# A nanobody against a Bacteroidota TonB C-terminal domain-containing protein

The target was a TonB C-terminal domain-containing protein from Bacteroidota.

Target sequence: MKTNFFVIAGMLFFSAFAKAQTHYDYRQDSLQFKMYTRLYIGEKLEVDSLTVKKIFCDFCSEKQMDVLQQEAMRQSMLERYNPKYRKPGEHRLALVVRFSKKDFKNLNEQNE

Starting nanobody, numbered sequentially rather than by an antibody scheme: QLQLVETGGGLVKPGGSLRLSCVVSGFTISYHYMAWVRQAPGKELEWVSDILSLSGSTYYADSVKGRFTISTDNAKNTLYLQMSSLKPEDTAVYYCARAKNALRGEYDYWGQGTQVTVSS

Every structure and outcome described here was computed, not measured in an assay.

## CDR1 and CDR2 on the target's helices

The binder with p.Tyr31Phe was predicted to underperform the starting design. In CDR1, Tyr31 had rested against the target's Asp103, Asn106, Leu107 and Gln110 and hydrogen-bonded to Asn106. Phenylalanine kept the packing but lacked the hydroxyl for that bond, which probably accounted for some of the loss. The binder's framework Asp62 also stopped packing against target Tyr81.

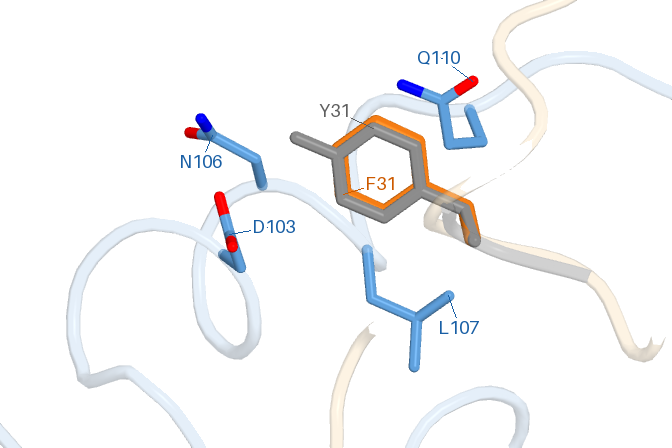
The p.Tyr31Phe site, with the old side chain in gray, the new one in orange, and target Asp103, Asn106, Leu107 and Gln110 in blue. Each close-up shows one of several predicted models, with close polar atoms joined by dashes; a bond that most other predictions lack is treated as absent in the text.

The p.Ser57Thr variant was expected to leave the nanobody far less able to bind. Ser57, in CDR2, had hydrogen-bonded to the target's Glu71 and Gln75, whereas threonine reached only Glu71. Its extra methyl group may have hindered placement of the hydroxyl, although the contacts alone hardly explained so large a drop.

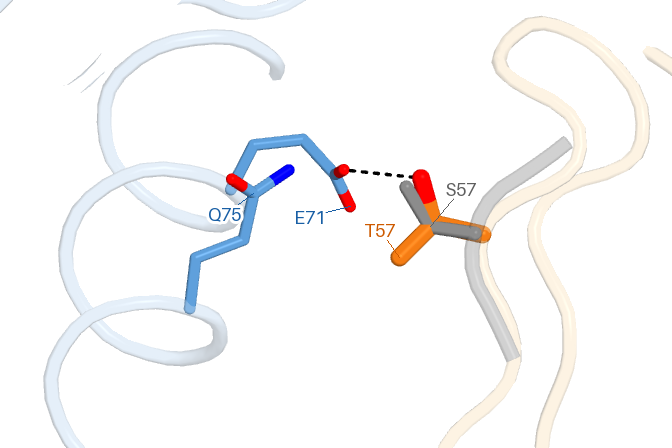
The p.Ser57Thr replacement beside target Glu71 and Gln75.

The binder bearing p.Leu52Arg fell far short of the starting design in the predictions. Leu52 of CDR2 had lain against target Glu71, and with arginine no reliable binding arrangement emerged. A nearby glutamate might seem to invite a positive charge, but this position may have been too enclosed for a long, charged side chain.

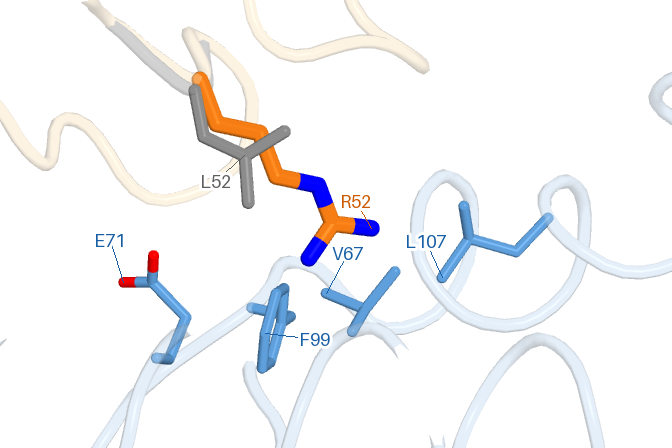
The p.Leu52Arg variant laid onto the earlier pose, with target Val67, Glu71, Phe99 and Leu107.

## Around the target's Gln70 and Glu71

The computed verdict on p.Leu103Val was improved binding. Leu103, in CDR3, had touched Gln70, Met73 and Arg74 on a target helix, and valine kept those partners while the binder's pose shifted. The shorter hydrophobic side chain perhaps let the loop settle more comfortably on the helix. This variant became the current lead.

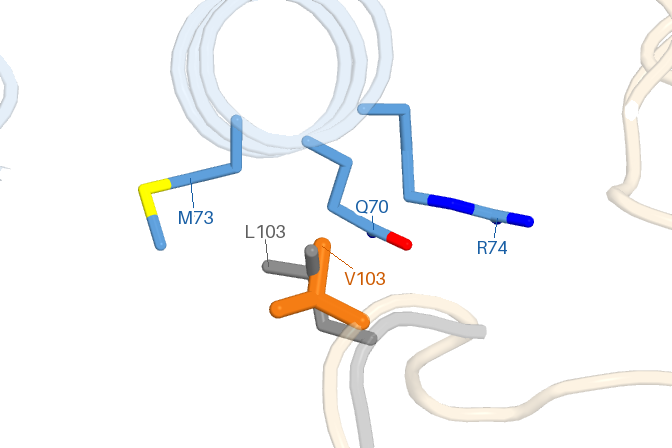
The p.Leu103Val replacement against target Gln70, Met73 and Arg74.

The binder with p.Ser55Arg was predicted to outbind the current lead. Ser55 of CDR2 had hydrogen-bonded to target Glu71 and touched Phe99. Arginine formed a salt bridge with Glu71, lay along that residue and the target strand of Val97, Arg98 and Phe99, and hydrogen-bonded to the Arg98 backbone. Its length and charge apparently suited a site spanning helix and strand.

The pose shifted again. The binder gained hydrogen bonds from Tyr31 to target Asp103 and from the Ala102 backbone to target Arg74, which also met framework Trp47. Meanwhile, binder Leu54 and Val103 drew away from target Leu107 and Arg74, respectively. The replacement was carried forward with p.Leu103Val in the current lead.

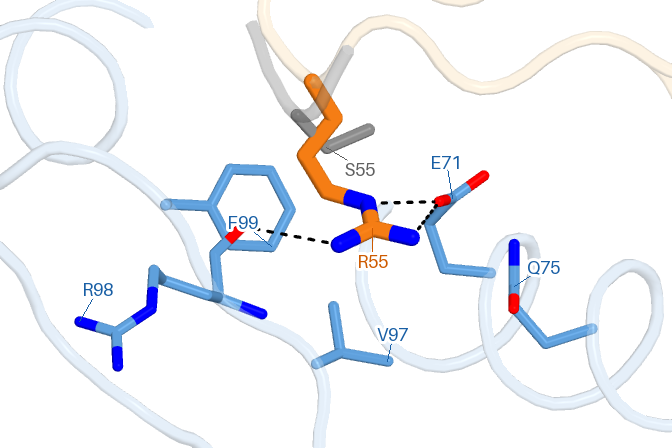
The p.Ser55Arg replacement among target Glu71, Gln75, Val97, Arg98 and Phe99.

The p.Tyr33Arg variant was expected to be far less able to bind. Tyr33 of CDR1 had covered the target's Gln70 and Glu71, hydrogen-bonding to the side chain and backbone of the latter. With arginine, the binder could not be placed with confidence, suggesting that a flexible cation was a poor substitute for a flat ring.

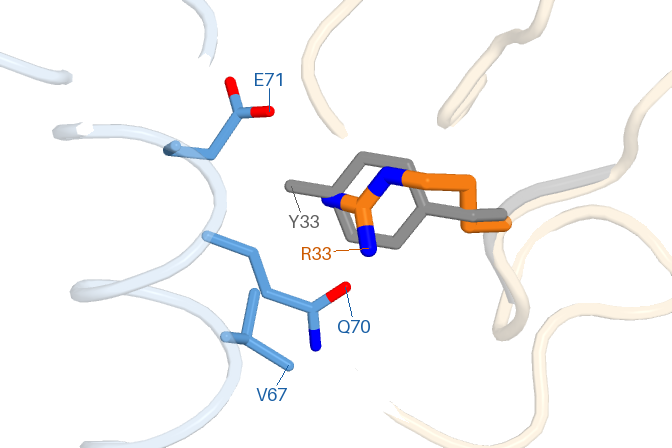
The p.Tyr33Arg variant superimposed on the earlier pose, near target Val67, Gln70 and Glu71.

As modelled, the binder bearing p.Asn101Phe greatly underperformed the current lead. Asn101 of CDR3 had leaned on target Gln70, and phenylalanine left the structure of the complex uncertain. A bulky nonpolar ring may have suited these polar surroundings poorly or disturbed the loop.

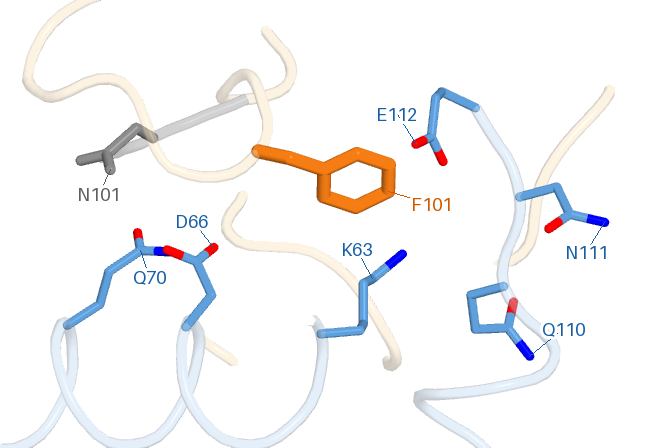
The p.Asn101Phe variant laid onto the earlier pose, with target residues including Lys63, Asp66, Gln70 and Gln110.

The computed verdict on p.Leu52Asp was sharply reduced binding. Leucine had offered a nonpolar surface to target Glu71, whereas aspartate yielded no dependable pose. Repulsion from the glutamate was plausible, but arginine had fared badly too, so the shared problem was more likely the burial of a charge of either sign.

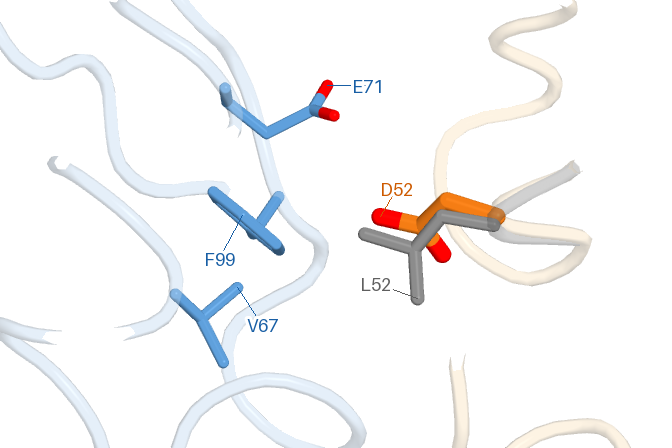
The p.Leu52Asp variant superimposed on the earlier pose, beside target Val67, Glu71 and Phe99.

## The tyrosines of CDR1

The binder with p.Tyr31Asn was predicted to trail the current lead by a wide margin. Asparagine hydrogen-bonded to the target's Asn111 and the backbone of Asn106, but gave up tyrosine's broad packing and its bond to Asp103. Elsewhere, target Glu71 lost its backbone bond to binder Tyr33 and its contact with Leu52, while target Arg74 exchanged binder Trp47 for Val103. New polar contacts seemingly could not make up for the ring.

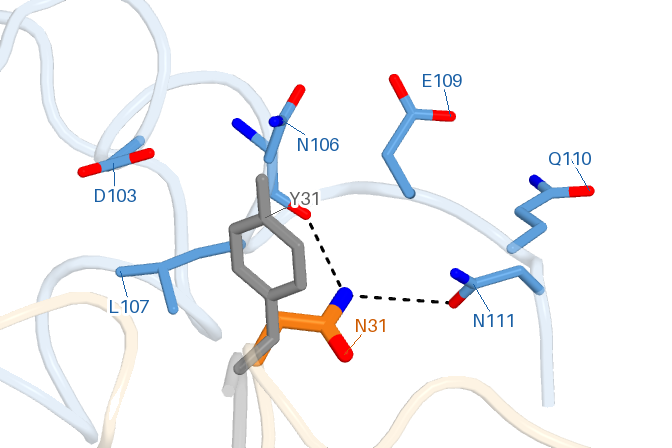
The p.Tyr31Asn replacement with target Asp103, Asn106, Leu107, Glu109, Gln110 and Asn111.

The p.Tyr33Phe variant was expected to leave the nanobody about as able to bind as before. Phenylalanine preserved the packing against target Gln70 and Glu71 while forfeiting the hydrogen bonds to Glu71. The hydroxyl therefore appeared to add little, as can happen when interface bonds merely replace bonds to water. The current lead kept its tyrosine.

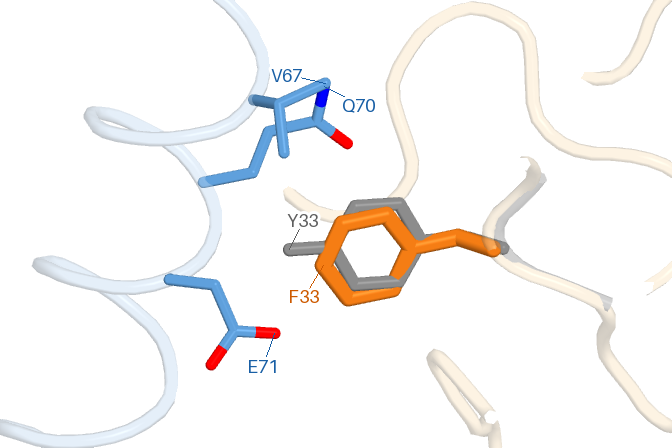
The p.Tyr33Phe replacement beside target Val67, Gln70 and Glu71.

The binder bearing p.Tyr33Thr performed far below the current lead in the predictions. Threonine offered a hydroxyl but no ring to spread over target Gln70 and Glu71, and no trustworthy pose was found. Together with the arginine and phenylalanine variants, this pointed to aromatic packing as the main contribution of position 33.

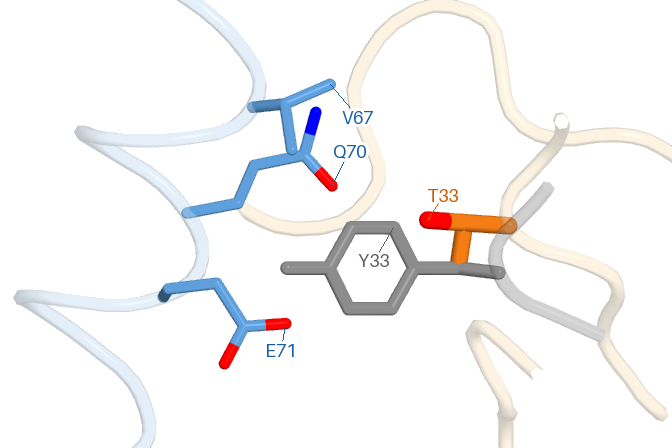
The p.Tyr33Thr site with target Val67, Gln70 and Glu71.

The computed verdict on p.Tyr31Phe, now made in the current lead, was again reduced binding. Phenylalanine still touched target Asn106 and Gln110, but lost the packing against Asp103 and Leu107 and the hydrogen bonds to Asp103 and Asn106. Unlike its counterpart at binder position 33, this hydroxyl seemed to matter.

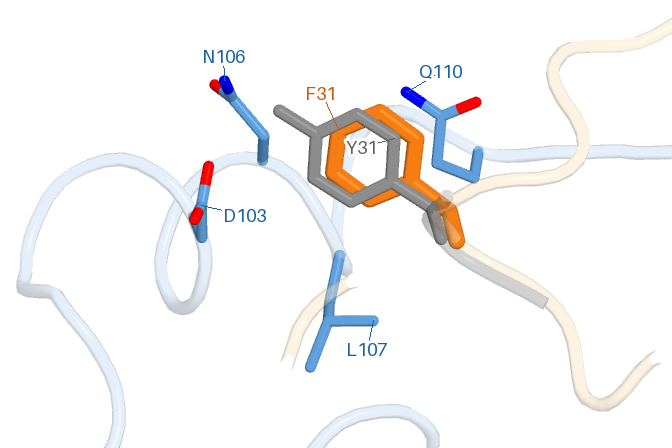
The p.Tyr31Phe replacement among target Asp103, Asn106, Leu107 and Gln110.

## CDR3 and the loops facing target Phe99 and Leu107

The binder with p.Glu106Ala was predicted to underperform the current lead severely. Glu106 of CDR3 had made no persistent contact with the target, yet alanine left the binding arrangement unresolved. The contacts did not explain this, though the glutamate may have supported the loop's shape.

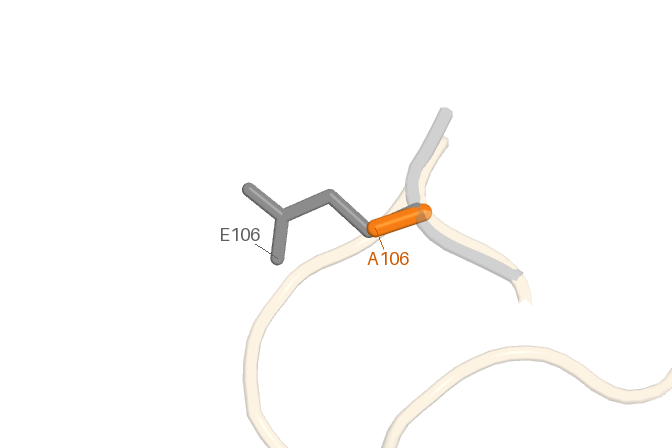
The p.Glu106Ala variant laid onto the earlier pose, with no target residue close enough to draw.

The p.Leu52Tyr variant was expected to be less able to bind. Tyrosine kept leucine's contact with target Glu71 and also reached Val67 and Phe99. However, binder Tyr31 lost its hydrogen bond to target Asp103, and binder Trp47 and Arg55 no longer packed against target Arg74 and Arg98, respectively. The larger ring seemed to gain local contact at the expense of the wider fit.

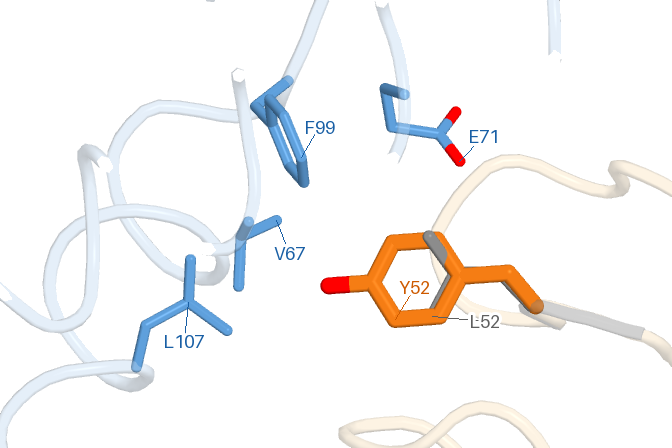
The p.Leu52Tyr site, with the old binder laid onto the new pose beside target Val67, Glu71, Phe99 and Leu107.

As modelled, the binder bearing p.Tyr31Trp fell far behind the current lead. Tryptophan packed only against target Asn106 and made none of tyrosine's hydrogen bonds. Binder Leu54 regained target Leu107, and binder Val103 replaced Trp47 against target Arg74. Aromatic character alone was apparently insufficient without tyrosine's shape and hydroxyl.

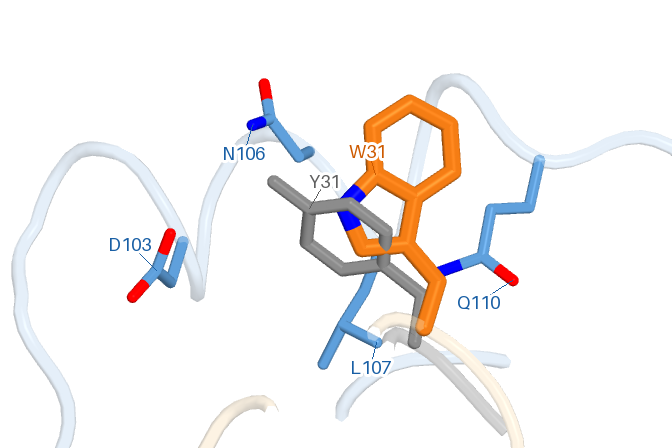
The p.Tyr31Trp replacement with target Asp103, Asn106, Leu107 and Gln110.

The computed verdict on p.Leu54Arg was greatly reduced binding. Leu54 of CDR2 had nestled against the target's Phe99 and Asp103, and arginine gave no convincing complex. Nonpolar contact with the phenyl ring probably mattered more than any opportunity to pair with the aspartate.

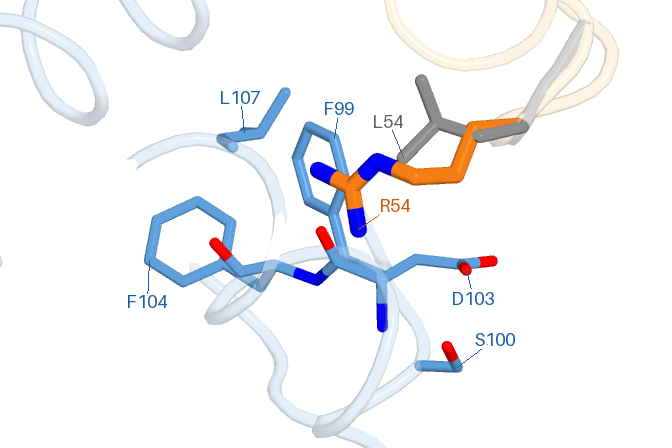
The p.Leu54Arg variant superimposed on the earlier pose, near target Phe99, Ser100, Asp103, Phe104 and Leu107.

## The interface as a whole

The best design carried p.Ser55Arg + p.Leu103Val and was predicted to bind far better than the starting nanobody.

Final sequence: QLQLVETGGGLVKPGGSLRLSCVVSGFTISYHYMAWVRQAPGKELEWVSDILSLRGSTYYADSVKGRFTISTDNAKNTLYLQMSSLKPEDTAVYYCARAKNAVRGEYDYWGQGTQVTVSS

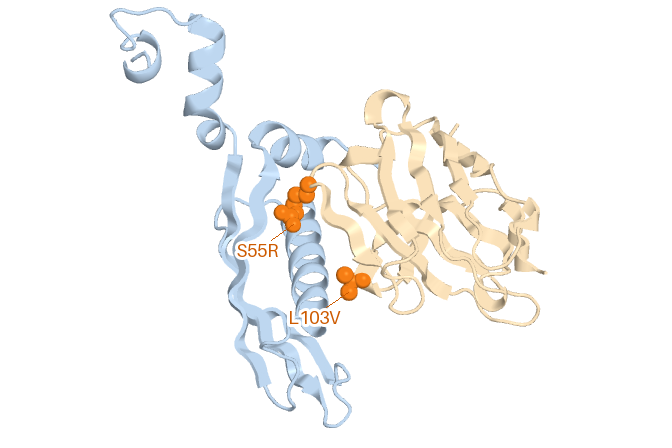
The whole final complex, with the target in pale blue, the binder in pale orange, and the side chains of p.Ser55Arg + p.Leu103Val as orange spheres.

The predictions favored a binder that surrounded target Glu71 with Tyr33, Leu52, Arg55, Ser57 and Tyr59, with the arginine extending to the neighboring target strand. They preferred tyrosine at binder position 31, an aromatic ring with or without a hydroxyl at 33, leucine at 52 and 54, serine at 57 and compact valine at 103. Salt bridges from binder Asp50 to target Arg74 and from binder Asp62 to target Arg80 also featured, although neither position was varied.

The predictions argued against arginine at binder positions 33, 52 and 54, despite the acidic target residues nearby. They also disfavored an acid or a large ring at 52, branching at 57, phenylalanine in place of Asn101 and alanine in place of Glu106. Added positive charge was favored only at position 55, where the side chain could combine a salt bridge with packing and a backbone hydrogen bond.